Engineer: What surface does the binder cover on our target, a bacterial Activator of Hsp90 ATPase 1 family protein?

Target: MKQIPSAPEIAIVSGDFEQFSPQELYDYFTQVDLLTQWWPKEAEIDLKVGGQYRMSWPENDWHLRGEYTALEPGVHLGFTWAWDHEPSNSLRKQVDIWFQPLFENGGRLAAHHGPFDTSENDQSSRQGIVEGWIHFGMRLAGLKDGNSE

Starting 92-residue minibinder: MSEEEKRREYEETKEEVAEEIEYYKKLIEEFEKKNPGLSERLKRMYKHYEKYYEKYLKADPGSALVEQIEPGFEEFLEDLDKLAEKLNKEAQ

Structure prediction before any mutation:
């Protein structure tokens, strides 16, 4: 995955996954047994619009929560984003992930993540979000290593 | 840009996309006659594209949805046009 140039208030990251269909990519975000293979160590999901989710990386004491705002299998996944360790008055983030088929095989995902204000702290957070998407996106792609063609 | 200008540009884009959809439908039908097995891939791509277009049609101009989907939608249309060109040449 790579960062796509965008205004400072939004982070956009996109990746091509030749071994994952758009539906499979969506499933790896929405099914706990698939999601925990690449992203959080633990997760709980109530998969409905307005349903809540939690994701945890216990070794780092990272705990993420939010609610689903859009659930369109293989097309669009929307959810809110809030870390437990951040102050309660922090801006609530929105994530929108768009899935589409690649020309030959597989799928592309594009994650839109924000908003971020122009403060130094929030721009540092935006960069961390971009790096996180790239890092974990490489782990997701690596789950199907061995495509030699 | 005024709100009226933004709305006009949105409507023009919508018309252009609708024309691409109709062209692509005709191409699928013609190719299906000559190559039924390969047309299933085209049908799946086309069905995914219709979902994007339906969301685009219902979106308000300047909404986050429009801004988020347009770049990916444009790439998808380019891929479909490329495939259509390839299939037309092979059908000659």
């Amino acid at each position: 995955m790579k960062q796509i140039p965008s205004a400072p208030e939004i982070a956009i990251v996109s990746g091509d996954f030749e071994q994952f269909s758009p539906q499979e990519l969506y499933d790896y975000f929405t099914q706990v047994d698939l999601l925990t293979q690449w992203w959080p160590k633990e997760a709980e999901i109530d998969l409905k619009v307005g349903g809540q989710y939690r994701m945890s990386w216990p070794e780092n004491d990272w705990h993420l929560r939010g609610e689903y705002t859009a659930l369109e299998p293989g097309v669009h996944l929307g959810f809110t984003w809030a870390w437990d360790h951040e102050p309660s008055n922090s801006l609530r983030k929105q994530v929108d992930i768009w899935f589409q088929p690649l020309f030959e095989n597989g799928g592309r995902l594009a994650a839109h993540h924000g908003p971020f204000d122009t403060s130094e702290n929030d721009q540092s957070s935006r960069q961390g979000i971009v790096e996180g998407w790239i890092h974990f996106g490489m782990r997701l792609a690596g789950l199907k290593d061995g495509n030699s063609e | 840009m005024s709100e009226e200008e933004k709305r006009r540009e949105y409507e023009e884009t919508k018309e252009e996309v609708a024309e691409e959809i109709e062209y692509y439908k005709k191409l699928i039908e013609e190719f299906e006659k000559k190559n039924p097995g390969l047309s299933e891939r085209l049908k799946r791509m086309y069905k995914h594209y219709e979902k994007y277009y339906e969301k685009y049609l219902k979106a308000d101009p300047g909404s986050a949805l429009v801004e988020q989907i347009e770049p990916g939608f444009e790439e998808f249309l380019e891929d479909l046009d490329k495939l259509a060109e390839k299939l037309n040449k092979e059908a000659q």

Analyst: Mostly beta strands and adjoining loops, with a mix of aromatic, aliphatic and polar side chains. All structures and binding effects here are computed, not measured.

Engineer: The start is our baseline. Compare it with a design carrying R41H in helix 2 and Q68V, I69F and E75K in helix 3. Which binds more tightly?

Analyst: The baseline, by prediction. Neither has a reliable placement on the target, so contacts cannot explain the difference.

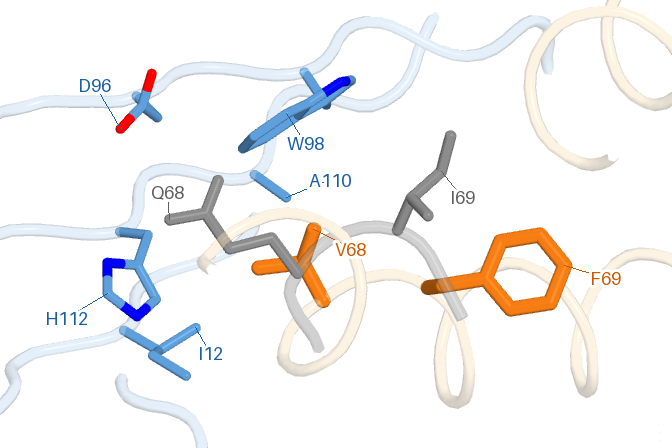
Q68V and I69F near target D96, W98 and H112, with old side chains gray, new ones orange and target residues blue. Dashes in these pictures mark polar contacts in a single prediction; the description keeps to bonds found in a majority of the models.

Engineer: True or false: with Q68R, E75Y, F76L and D79S, all in helix 3, it binds less well.

Analyst: True, predicted binding falls. Again there is no dependable pose to interpret.

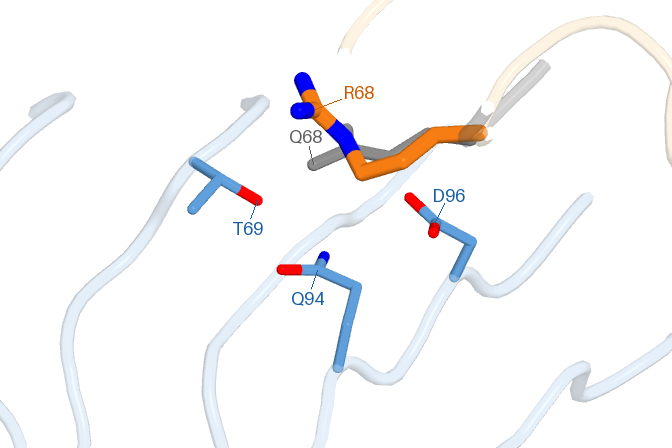
Q68R near target T69, Q94 and D96, with the old binder laid onto the new pose.

Engineer: Which way does binding move with K51L in helix 2 and L83F in helix 3?

Analyst: Downward, in the prediction. Both add hydrophobic surface, but the binder's position stays uncertain, and the start remains the baseline.

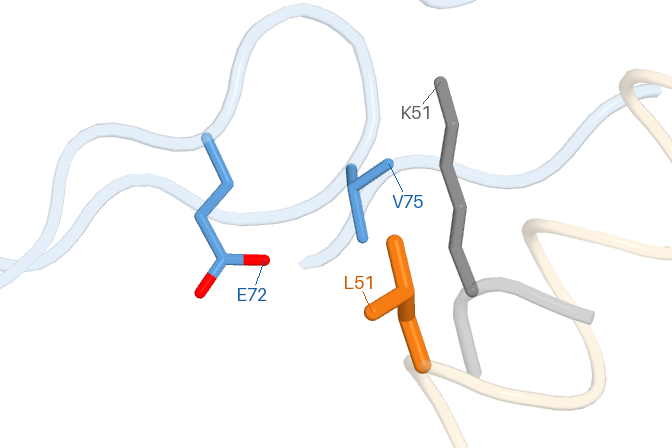
K51L near target E72 and V75.

Engineer: Would G72V and K86R, both in helix 3, impair recognition?

Analyst: No, predicted recognition improves, and this becomes the baseline. A credible pose appears, with binder V72 against target Q100, while binder R86 makes no consistent contact. Replacing glycine may stiffen the helix and supply packing surface, though neither mutation is tested alone.

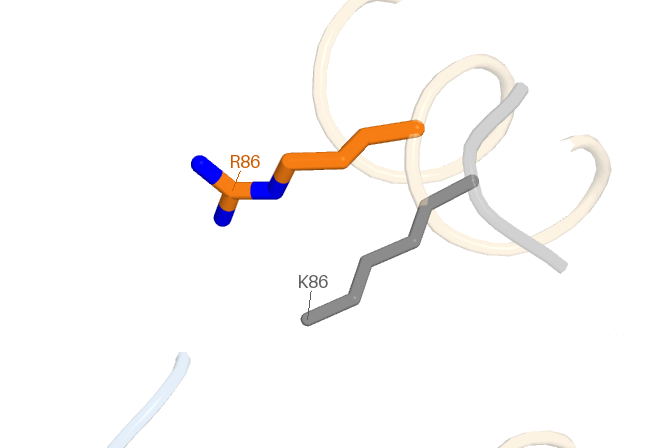
K86R, with no target residue close enough to draw.

Engineer: Do Q68T and V72H make the binder stickier?

Analyst: No, it is predicted to be far less sticky. In the baseline, binder Q68 lies against target D96, W98 and H112 and hydrogen-bonds to that tryptophan. The variant has no reliable pose. Threonine may be too short for that bond, or histidine may fit poorly beside target Q100.

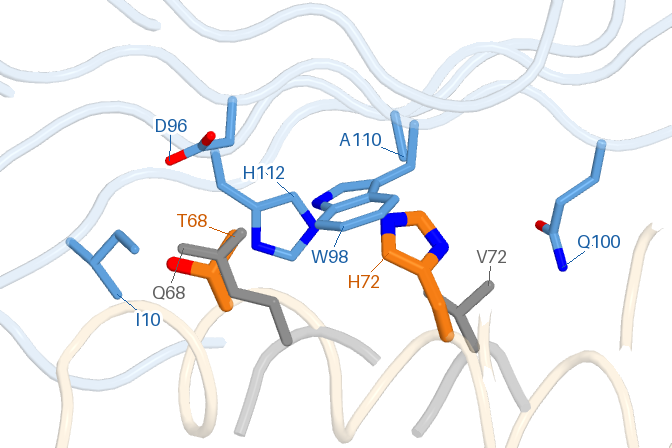
Q68T and V72H near target D96, W98, Q100 and H112.

Engineer: How do M45H in helix 2 and E75T in helix 3 affect the bound state?

Analyst: The modelled bound state is stabilised, and both carry forward. Binder H45 rests on target P101 and F103, as methionine did. Binder T75 trades glutamate's salt bridge with target R108 for a hydrogen bond and also meets target Q100. The shorter side chain may fit better, but either mutation could be responsible.

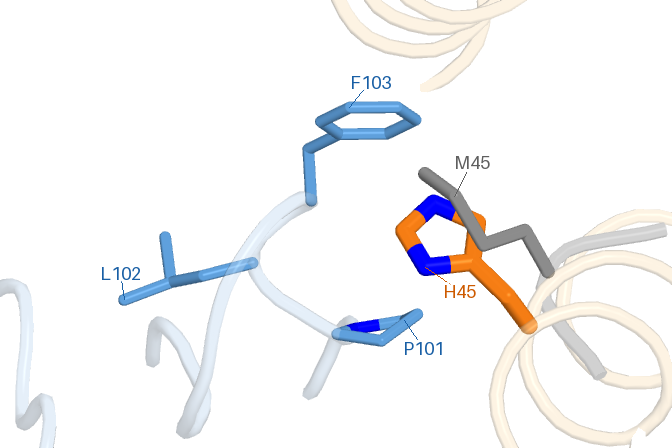
M45H beside target P101, L102 and F103.

Engineer: Which binds more tightly, the baseline or a design with Q68H and I69L in helix 3?

Analyst: The baseline, by a wide predicted margin. Binder Q68 and I69 both touch target W98, the glutamine also hydrogen-bonding to it, and the pose becomes uncertain without them. Even conservative changes may upset the fit around that ring.

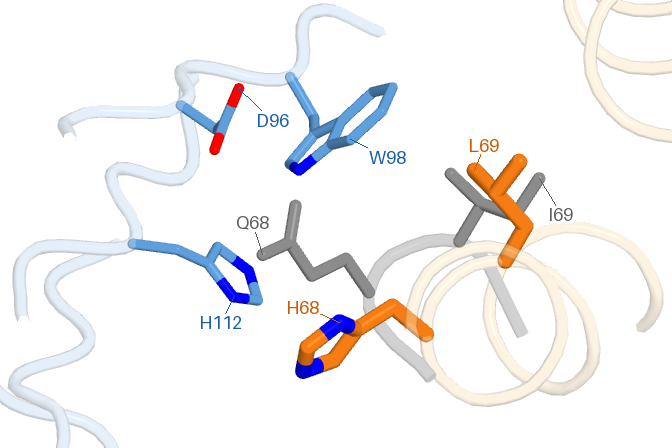
Q68H and I69L near target D96, W98 and H112.

Engineer: True or false: Y24A in helix 1, L42S and K51S in helix 2, and L65Q in helix 3 weaken binding.

Analyst: True, as modelled. Binder positions 24 and 42 lose their glancing contact with target F103, and position 51 now only grazes target V75. Binder Q65 still meets target W98. Several small losses of nonpolar surface may add up.

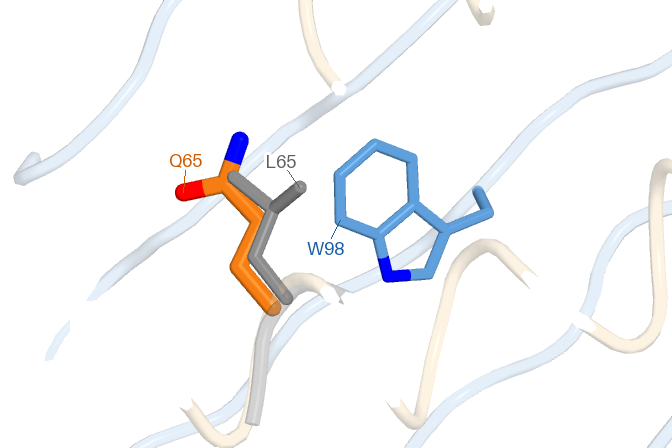
L65Q beside target W98.

Engineer: In which direction do K55W in helix 2 and D79F in helix 3 take binding?

Analyst: Steeply downward, the prediction says, leaving no trustworthy pose. Binder K55 lies against target W98 and forms a salt bridge with target E72, while binder D79 meets target F103. Large rings may crowd these sites.

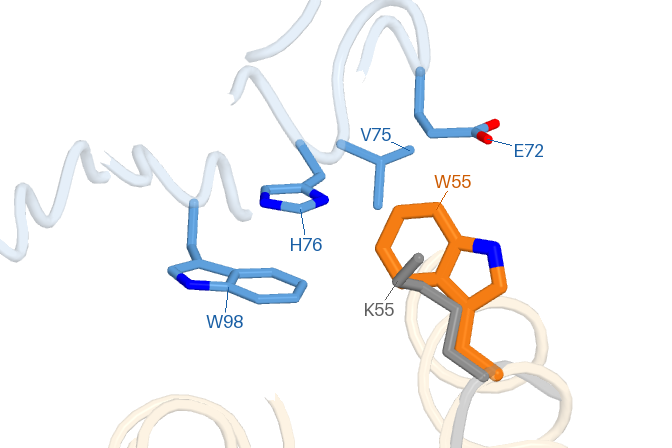
K55W near target E72, V75, H76 and W98.

Engineer: Would Y24L, together with Q68L, I69R and K82L in helix 3, impair recognition?

Analyst: Yes, predicted recognition suffers badly, and the placement becomes unclear. Leucine cannot replace binder Q68's hydrogen bond to target W98, and arginine puts a charge where isoleucine met that ring. Both are plausible causes, though binder Y24 and K82 also touch target F103 in the baseline.

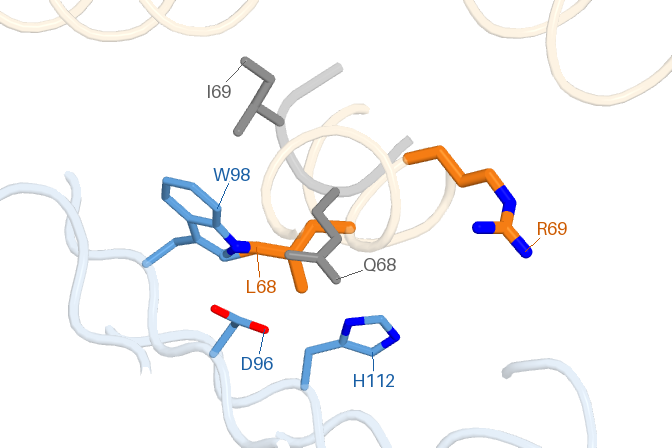
Q68L and I69R near target D96, W98 and H112.

Engineer: Is it stickier with K51L, V72A, T75G and L83V?

Analyst: No, about equally sticky by prediction, so the baseline stays. Contacts with target V75, Q100 and R108 thin out, while binder V83 still reaches target F103. New hydrogen bonds from binder H45 to the backbone of target P101 and F103 may compensate.

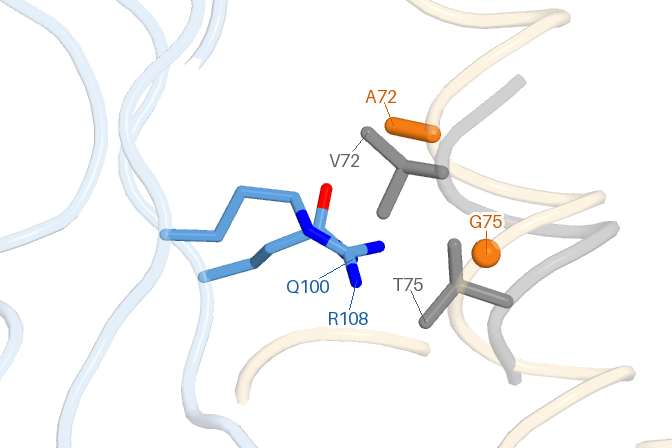
T75G and V72A near target Q100 and R108.

Engineer: What do L65W, V72Q, T75E and L83Y, along helix 3, do to the bound state?

Analyst: They greatly destabilise it in the model. The original residues lie against target W98, Q100 and F103. Every replacement is larger, so crowding is possible, but the new pose is too uncertain to tell.

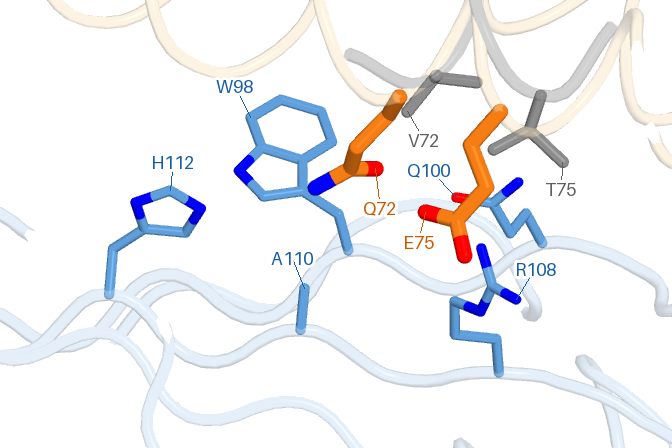
T75E and V72Q near target W98, Q100 and R108, with the variant laid onto the earlier pose.

Engineer: Compare L65K plus V72T with the baseline. Which holds the target more tightly?

Analyst: The baseline is predicted to, by far. Binder L65 and V72 offer nonpolar surfaces to target W98 and Q100, and the variant has no settled placement. Threonine is about valine's size and lysine is charged, so added polarity may be the cost.

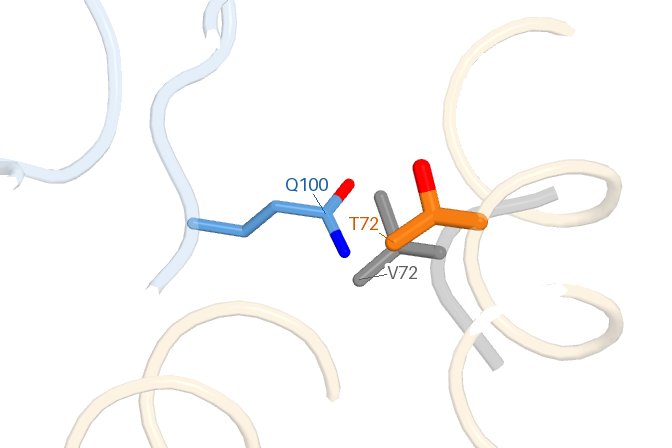
V72T near target Q100, with the variant laid onto the earlier pose.

Engineer: True or false: L27I, K55I and A84H, in helices 1, 2 and 3 respectively, leave it binding less well.

Analyst: False; predicted binding is much better, and this is the new baseline. Binder I55 keeps contact with target E72 and W98 without lysine's salt bridge, while positions 27 and 84 make no lasting contact. Elsewhere, binder L65 shifts from target W98 to H76, and binder F76 gains target Q100 and P101. Binder V72 loses its contact, and binder Y52 its hydrogen bond to target V75. A compact hydrophobe may suit position 55, though the credit cannot be separated.

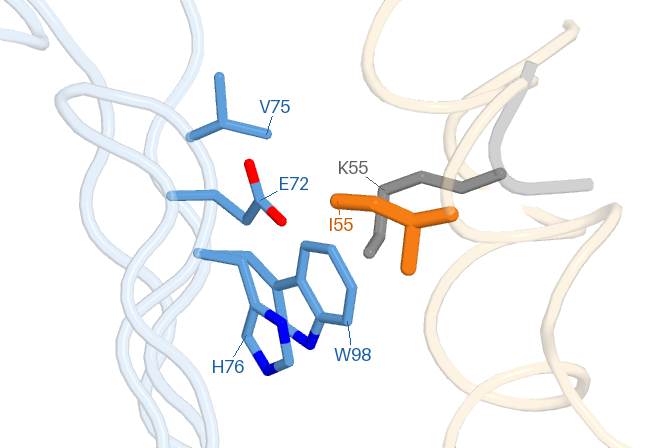
K55I near target E72, V75, H76 and W98.

Engineer: Which way does binding go with R41I, H48Q and Y49L in helix 2, plus K82E?

Analyst: Upward, as computed, and all are kept. Binder Q48 gives up histidine's contacts with target P22 and V75 but retains the hydrogen bond to target G74's backbone and adds one to F99's. Its amide can both donate and accept, which may suit exposed backbone. Binder position 41 loses a salt bridge with target E104, position 49 stays off the interface, and position 82 still meets target F103. Binder H45 also gains a backbone bond there, so several changes could contribute.

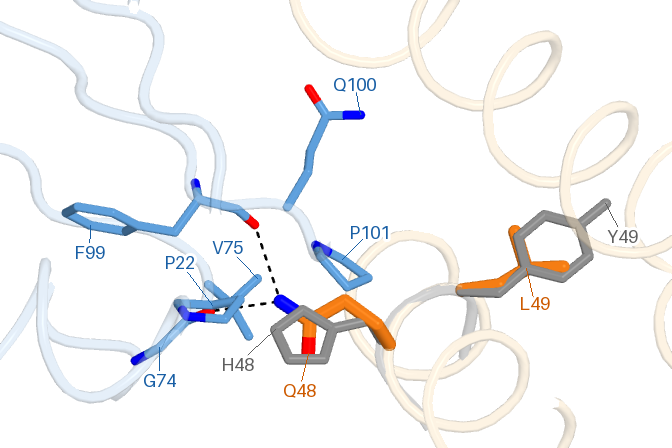
H48Q and Y49L near target P22, G74, F99 and P101.

Engineer: Would Y52F in helix 2 and D60S in a loop impair recognition?

Analyst: No, predicted recognition holds steady, and the baseline is unchanged. Without the hydroxyl, binder F52 loses the hydrogen bond to target F99's backbone but touches target F99 and Q100 as well as V75 and W98, perhaps an even trade. Binder position 60 makes no regular contact.

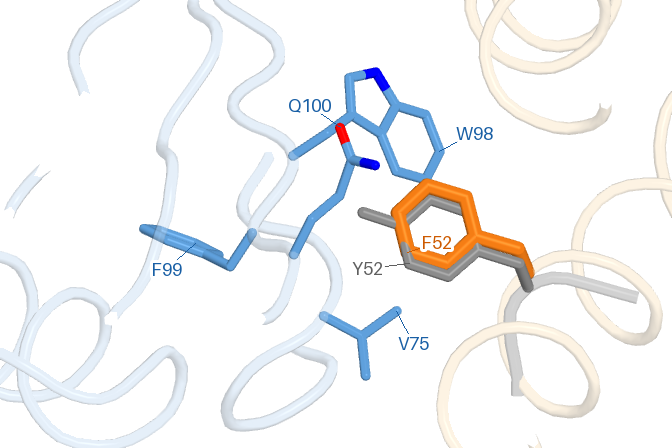
Y52F among target V75, W98, F99 and Q100.

Engineer: Do L42Y and I69L make it stickier?

Analyst: No, far less sticky in the prediction. Binder L69 still meets target W98, position 42 has no persistent contact, and binder V72 loses target Q100 while other contacts form. That hardly explains so large a drop. Both designs containing I69L fare badly, hinting that isoleucine's shape matters, but neither isolates it.

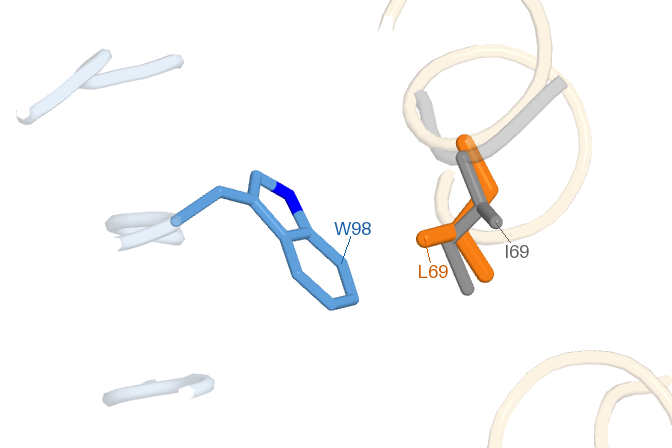
I69L beside target W98.

Engineer: How would you characterise the bound state with D79I and E82P in helix 3?

Analyst: Strongly destabilised, by prediction. Both positions lose target F103, binder I79 only brushes target P101, and binder R86 loses its salt bridge with target E104. Proline lacks the backbone hydrogen a helix needs and may distort this stretch.

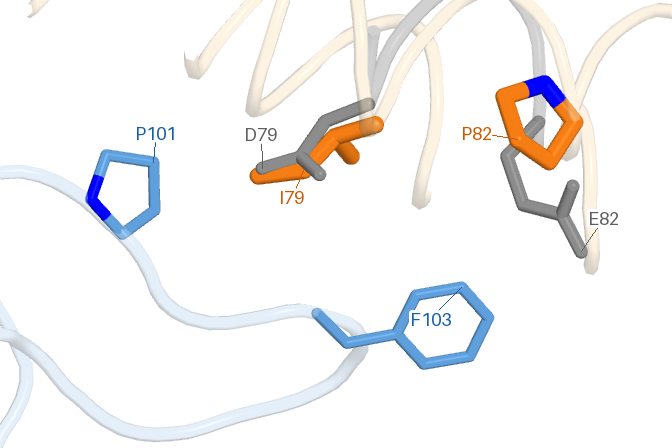
D79I and E82P near target P101 and F103.

Engineer: Which design is best overall?

Analyst: The one combining G72V, K86R, M45H, E75T, L27I, K55I, A84H, R41I, H48Q, Y49L and K82E. It is predicted to bind far better than the start, with a well-defined interface.

Final sequence: MSEEEKRREYEETKEEVAEEIEYYKKIIEEFEKKNPGLSEILKRHYKQLEKYYEIYLKADPGSALVEQIEPVFETFLEDLDELHERLNKEAQ

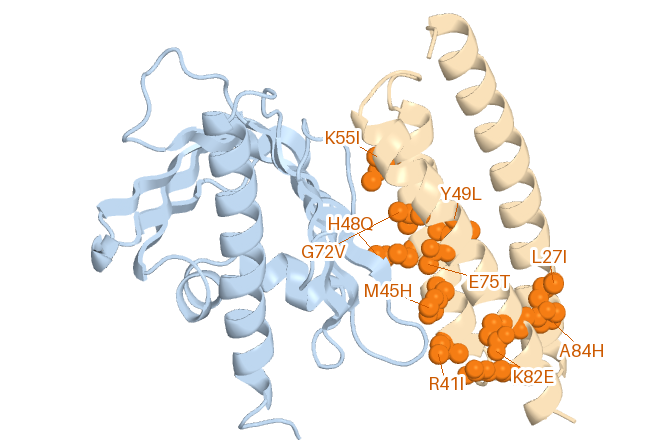
The final complex, with the target pale blue, the binder pale orange and side chains that differ from the start as orange spheres.

Engineer: So what does this target want from a binder?

Analyst: The predictions favor helices 2 and 3 covering target W98 and F103. Around the tryptophan, they favor binder isoleucines at 55 and 69, an aromatic ring at 52 and a hydrogen-bonding glutamine at 68. Nearby, leucine suits binder position 65, and a small nonpolar residue suits 72.

The target's exposed backbone takes hydrogen bonds from polar binder residues R44, H45 and Q48. Target F103 is covered by binder H45, D79, E82, L83 and R86, the last also pairing with target E104, so charged side chains can provide packing too.

Because the mutations come in groups, single-position lessons remain inferences. Still, the predictions disfavor designs that replace binder Q68 or I69, put polar residues at 65 or 72, add bulky rings at 55, 79 or 83, or place proline at 82 within helix 3.